How does a small helical protein hold on to a surface where charged and greasy side chains lie side by side? Acids need polar partners or water, while hydrocarbon is best buried, and one binder has to accommodate both. That is the problem posed by this site on cytokinin riboside 5'-monophosphate phosphoribohydrolase, an enzyme from flowering plants.

Here is the target sequence, which may be one domain of the protein: MYSCSDFLNAEAGGYGTLEELLEAITWAQLGIHNKPVGLLNIDGYYNCLLSFIDKAVEEGFIDPAARNIIISAQTSHELLSKLEVCTWTT

And here is our starting point, a 91-residue minibinder: SLLQPAADEVFPLGLDAARLLVRLDDAGKDKAGRARVKSDLEALLRKVDATYEAQNRRFRSQGASPASIRIMRRMFEIERRAVLRLIKQAN

Here is the predicted structure of the unmutated complex.
Amino acid sequence: MYSCSDFLNAEAGGYGTLEELLEAITWAQLGIHNKPVGLLNIDGYYNCLLSFIDKAVEEGFIDPAARNIIISAQTSHELLSKLEVCTWTT
Amino acid sequence: SLLQPAADEVFPLGLDAARLLVRLDDAGKDKAGRARVKSDLEALLRKVDATYEAQNRRFRSQGASPASIRIMRRMFEIERRAVLRLIKQAN
């Protein structure tokens, strides 16, 4: 799920966005879903969070496959393009 | 898990939201364009809710555990919130 419609707006972000993103990764790790989740990362607002998640992948706490369901971009057009490509490959 | 088939059926709703977000950005300050996107977002919200109700009935008829039903509901809650946020942006 969780679906590409899980676009977390940077302006509405913060604590709730963090929880929702981590839940989606966890569900992918548990095999509950395998669909990409889109994250609109305006001005790189979520760069530190993404770096933390990437470190967790390198340390073996998160499977690369679970990390890869998070599709991010800084513009809505780029994000949609990435999500459409993931749909064709999943 | 019983959620796997539901995830496949919900995924196109993710692309629908992304497409509407792009249309909202393209509309910019065009009040008529924003109003049309808002209307389509409200329709998407109704589709998300209808899809949830259908999946809830399916899970229950298949004897899904309470934990599975809770996870499925949470997944729809997250999608629903994303659409509501876009509706707010379209105002």

All the structures are models, and every effect on binding is judged by computer, with nothing measured at the bench. At the outset, binder helix 1 runs from target I32 and H33 to the helix bearing S76, L80 and E84, while binder helix 3 faces target E20, E23 and W27. Each step mutates the best design so far, which we call the incumbent.

## Step 1: L13Q+V22I

Both mutations are in binder helix 1. L13 has no lasting contact with the target, while V22 rests against target S76, H77 and L80. The pair underperforms the starting design in silico, so we drop it.

Q13 makes no steady contact, and I22 keeps the valine's partners. But the binder shifts, losing its hydrogen bond from D26 to target H77 and its packing on target H33 and K35. Perhaps the extra carbon crowds a snug site, though we cannot separate the two mutations.

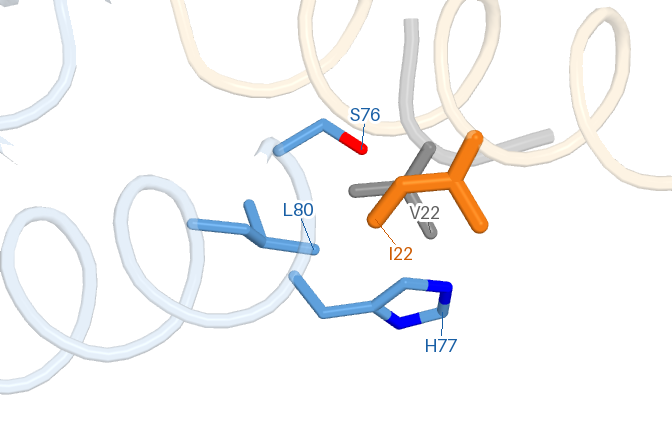
V22I beside target S76, H77 and L80, with the old side chain in gray, the new one in orange and target residues in blue. These views use one predicted model apiece and draw its polar contacts as dashes; the text follows the consensus of the predictions, so the two can differ.

## Step 2: R19M+D25T

In helix 1, R19 lies against target L80 and forms a salt bridge with E84, and D25 hydrogen-bonds to target S76. In silico, this variant underperforms the incumbent and is set aside.

The model cannot place it with confidence. Methionine has no charge to offer E84, and threonine is shorter than aspartate and neutral, so either change could plausibly remove a polar anchor.

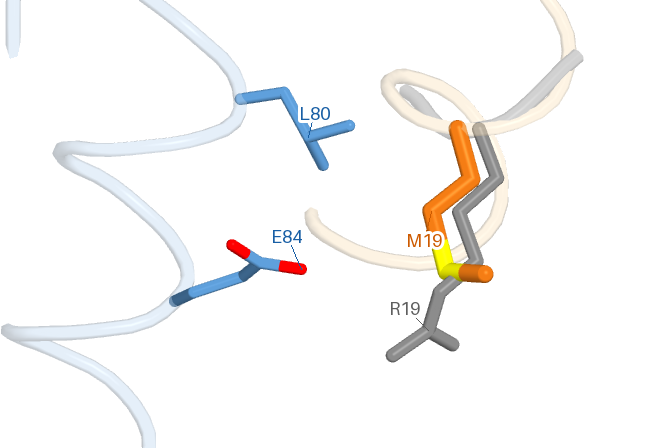
R19M with target L80 and E84.

## Step 3: A18W+R19W

Binder A18 only grazes target L80 and L83, next door to R19 and its bridge to target E84. The double tryptophan underperforms in silico by a wide margin.

No reliable pose emerges. Two adjacent indole rings may be too bulky for this helix contact, and the arginine's charge is gone as well.

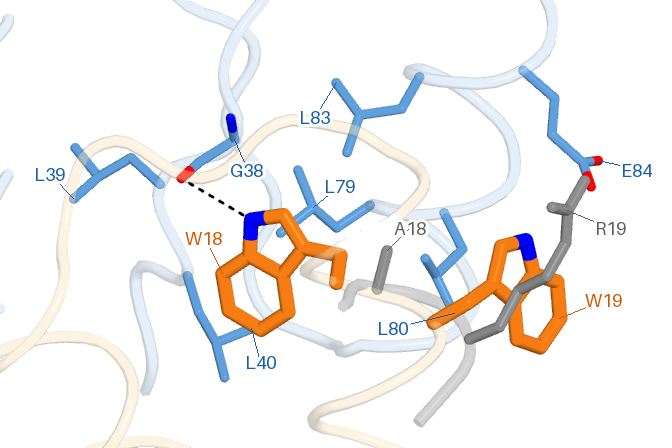
A18W+R19W among target residues including L79, L80, L83 and E84.

## Step 4: R81Y

Over on helix 3, R81 forms a salt bridge with target E20. Tyrosine here comes out level with the incumbent in silico and is not kept.

The ring settles against target F7 and L8, while the shifted binder loses helix 1 contacts with target I32, H33 and K35. New packing may roughly pay for what is surrendered.

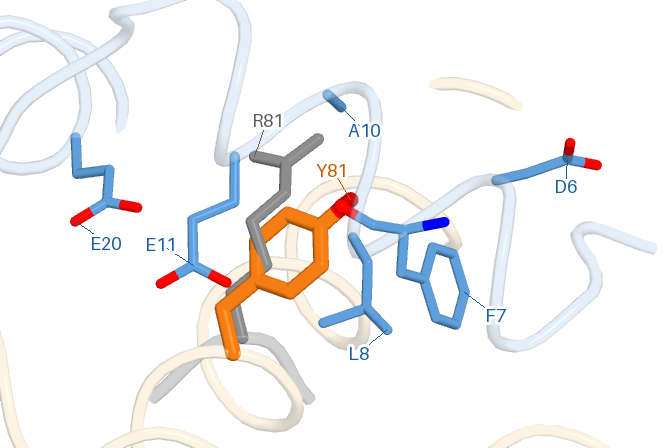
R81Y near target F7, L8 and E20.

## Step 5: K29R+N56D

Binder K29 sits in a loop and N56 in helix 2, and neither touches the target consistently. Together the mutations outperform the incumbent in silico, and both are carried forward.

The new residues make no steady contact either. The pose moves, and binder D8 stops packing on target K35. The contacts do not explain this gain, and we cannot say which mutation earns it.

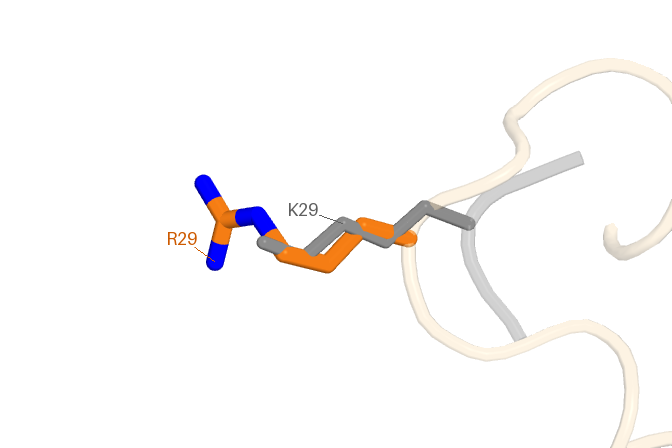
K29R, with no target residue near enough to draw.

## Step 6: Q4H

Near the start of helix 1, Q4 has no regular partner on the target. Histidine outperforms it in silico, giving us a new incumbent.

H4 packs against target I32, and their backbones form a hydrogen bond. As the pose adjusts, binder L3 also reaches target H33. The ring probably helps seat this end of the helix against the target's loop, where a backbone bond can then form.

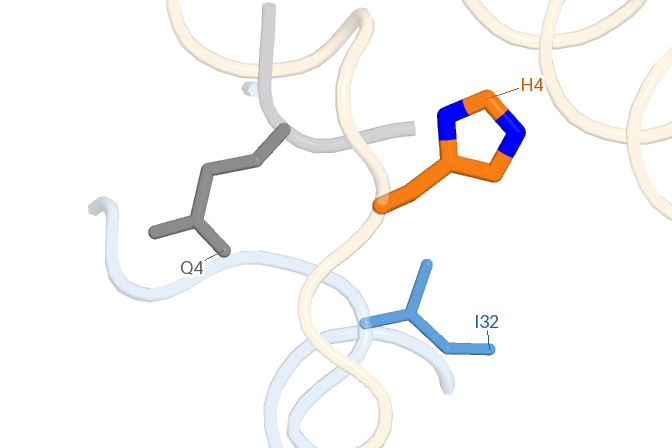
Q4H at target I32, with the old binder superimposed on the new pose.

## Step 7: R85Q

R85, on helix 3, is a second salt-bridge partner for target E20. With glutamine, the design underperforms in silico, so arginine stays.

Q85 merely brushes target F7 and N9. The binder moves, and although L15 gains packing on target L83, three contacts go: L3 with target H33, the H4 backbone bond, and a bridge from R74 to target E19. The positive charge may help orient the binder against these acids.

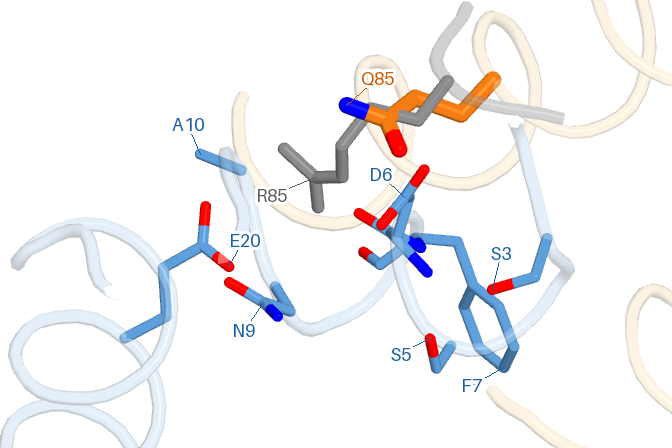
R85Q near target F7, N9 and E20.

## Step 8: K47R

Binder K47, in helix 2, has no stable target contact. The swap makes no appreciable difference in silico, and we leave it behind.

Arginine also stays clear of the target, so a neutral result makes sense for an exchange that preserves charge.

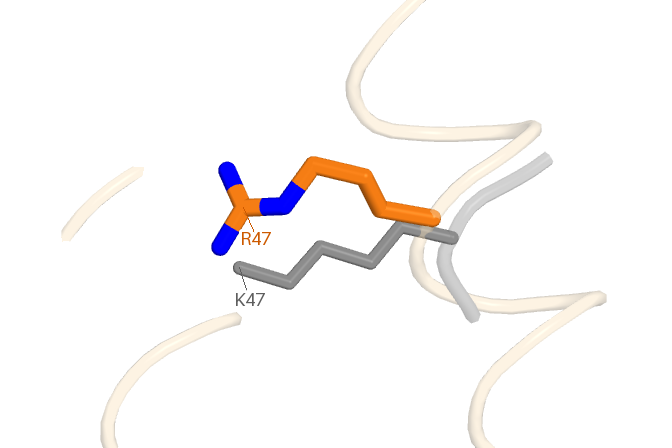
K47R, with no target residue within drawing range.

## Step 9: L15I

By now, L15 in helix 1 only skims target L80, L83 and E84. Isoleucine ties with it in silico, and the incumbent stands.

I15 lightly touches target L83 and E84. Moving a branch point probably matters little when the side chain is so loosely engaged.

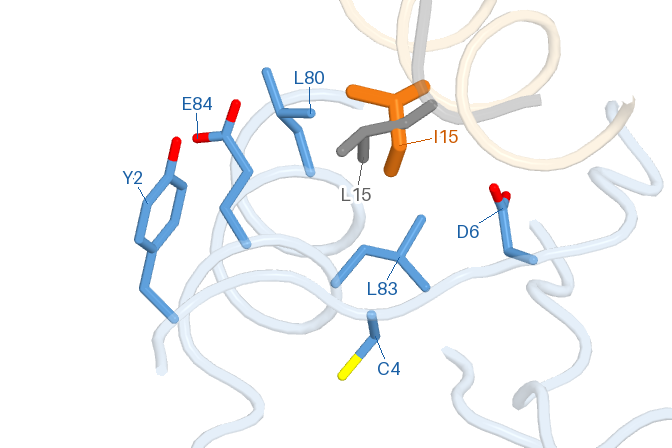
L15I facing target L80, L83 and E84.

## Step 10: V22L+M75A

Binder V22 nestles against target S76, H77 and L80, and M75 in helix 3 lies on target W27. This combination heavily underperforms in silico and is discarded.

The model finds no convincing arrangement. Leucine may overfill one site while alanine strips cover from the tryptophan at the other, but their shares of the loss are unknown.

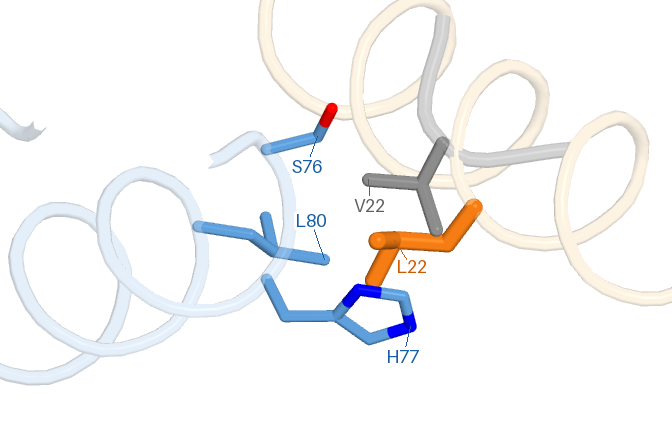
V22L against target S76, H77 and L80.

## Step 11: P12R+A18L

In helix 1, P12 has no persistent target contact, and A18 still only grazes target L80 and L83. The variant outperforms the incumbent in silico, and we keep both mutations.

R12 finds no steady partner, but L18 packs against target F7, S76, L79 and L80. In the shifted pose, binder I71 gains target W27, L3 leaves target H33, and H4 trades its backbone bond with target I32 for a hydrogen bond to the backbone of target G31. Leucine filling a largely hydrophobic hollow is an appealing explanation, yet replacing proline could also steady the helix, and neither mutation is tested alone.

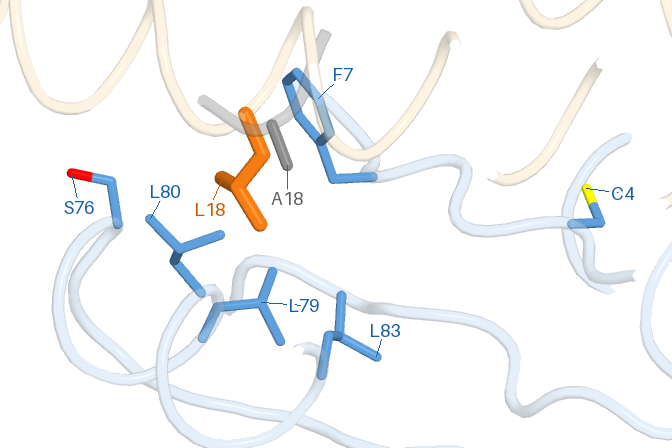
A18L among target F7, S76, L79 and L80.

## Step 12: L18F

Now the change is to L18 itself, which touches target F7, S76, L79 and L80. Phenylalanine underperforms leucine in silico and is not adopted.

The ring retains target S76, L79 and L80, but meets L8 in place of F7 as the pose shifts. The hollow seems to suit a branched aliphatic chain better than a larger, flat ring.

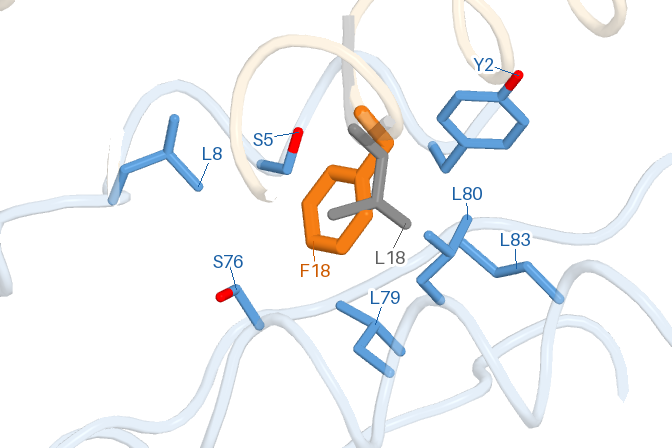
L18F with target L8, S76, L79 and L80.

## Step 13: Q89S

At the end of helix 3, Q89 makes glancing contact with target N9. In silico, serine performs much like the incumbent, which stays.

S89 has no steady contact. With a shift in pose, binder H4 gains target H33 while L18 loses target F7. The glutamine's light touch apparently contributes little.

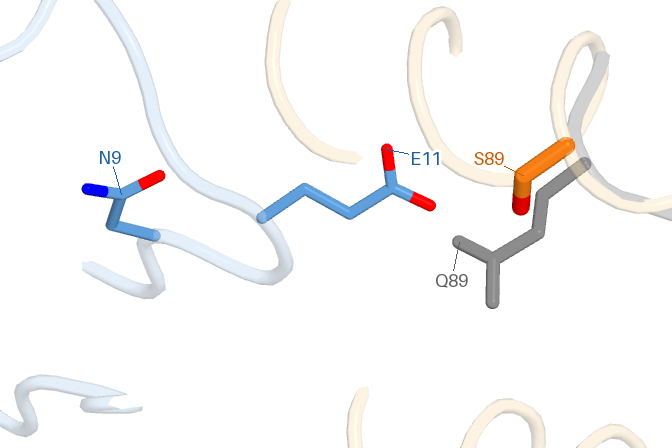
Q89S near target N9 and E11.

## Step 14: R74K

R74 in helix 3 packs against target E23 and W27 and forms a salt bridge with E23. Lysine matches arginine in silico, so we make no change.

K74 bridges to both target E19 and E23 and still lies on W27, while binder F11 picks up target P36. Either residue seems able to supply a hydrocarbon stem for the ring and a positive tip for the acids.

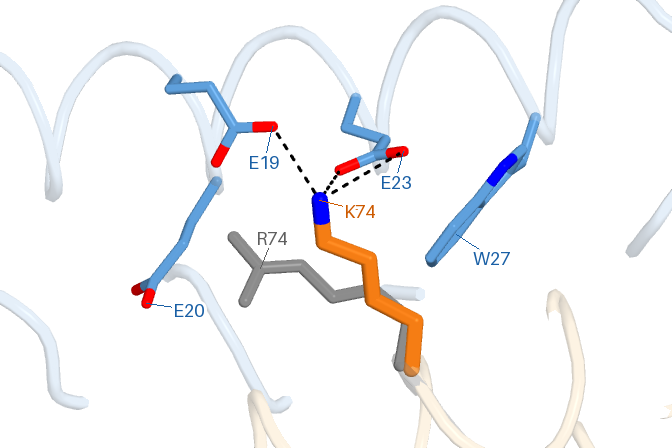
R74K with target E19, E23 and W27.

## Step 15: A7V

Binder A7, in helix 1, hardly reaches target H33. The in silico result for valine is essentially unchanged, and alanine remains.

V7 packs on target H33 and K35, but the binder moves and loses the contacts of L3, H4 and L18 with target I32, G31 and F7, respectively. The local gain may be cancelled by those losses.

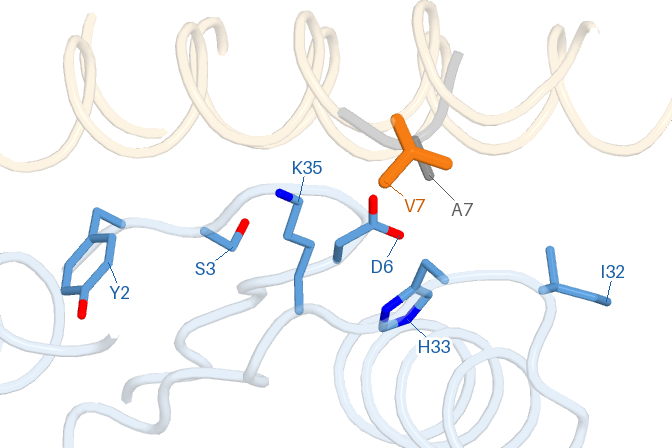
A7V beside target H33 and K35.

## Step 16: M75L

Binder M75 rests on the indole of target W27. Changed to leucine, it underperforms in silico, so we retain methionine.

L75 still touches target W27, so the list of partners cannot explain the drop. Methionine's longer, flexible chain and polarizable sulfur may fit the aromatic face better.

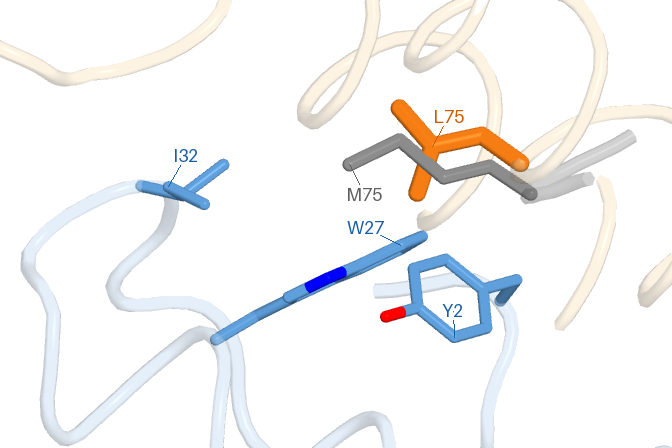
M75L beside target W27 and I32.

## Step 17: F11H

In the incumbent, F11 of helix 1 leans on target S5 and T87. Histidine holds about even in silico and is not taken forward.

H11 packs on target M1 and K35 instead. This spot appears to tolerate a more polar ring, which can find other neighbours.

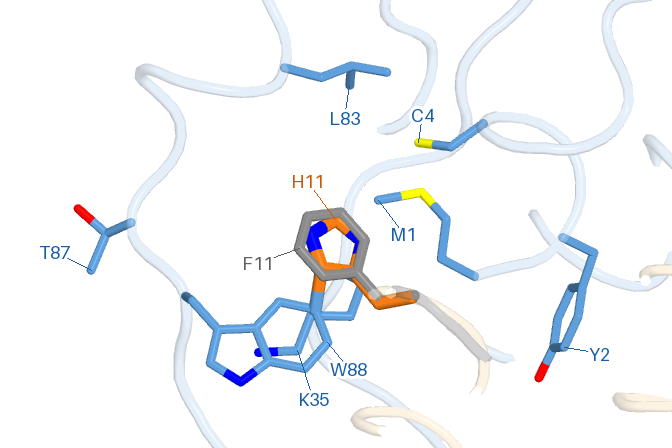
F11H with target M1, K35 and T87.

## What the target asks for

The best design carries Q4H+P12R+A18L+K29R+N56D. It far outperforms the start in silico, and its interface is predicted with confidence.

Its sequence is: SLLHPAADEVFRLGLDALRLLVRLDDAGRDKAGRARVKSDLEALLRKVDATYEAQDRRFRSQGASPASIRIMRRMFEIERRAVLRLIKQAN

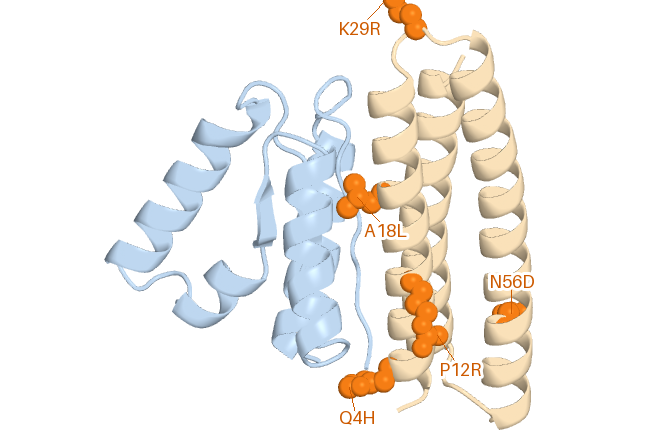
The final complex, with the target in pale blue, the binder in pale orange and side chains that differ from the start as orange spheres.

On binder helix 1, the predictions favor moderately sized aliphatic side chains against the target's L80 helix: leucine over phenylalanine at 18, and valine at 22, where larger residues fare worse in paired mutations. Around them, the models retain R19 paired with target E84, and D25 and D26 hydrogen-bonded to target S76 and H77. Histidine is favored at binder position 4, by the target's G31 and I32 loop.

On helix 3, binder I71, M75 and I78 cover target W27, with methionine preferred to leucine at 75. The target's acids are met by arginine or lysine at 74 and arginine at 81, although tyrosine is tolerated at 81. Arginine is favored over glutamine at 85, even though its bridge is not among the final contacts. Binder positions 7, 11, 15, 47 and 89 accept the substitutions tried, and R12, R29 and D56 come along without a clear interface role.

For predicted binding, then, avoid crowding 18 and 22, giving up the polar groups at 19 and 25 together, or thinning the cover over target W27. What the predictions favor is close-fitting hydrophobic contact, bordered by side chains that complement the target's charges and hydrogen bonds.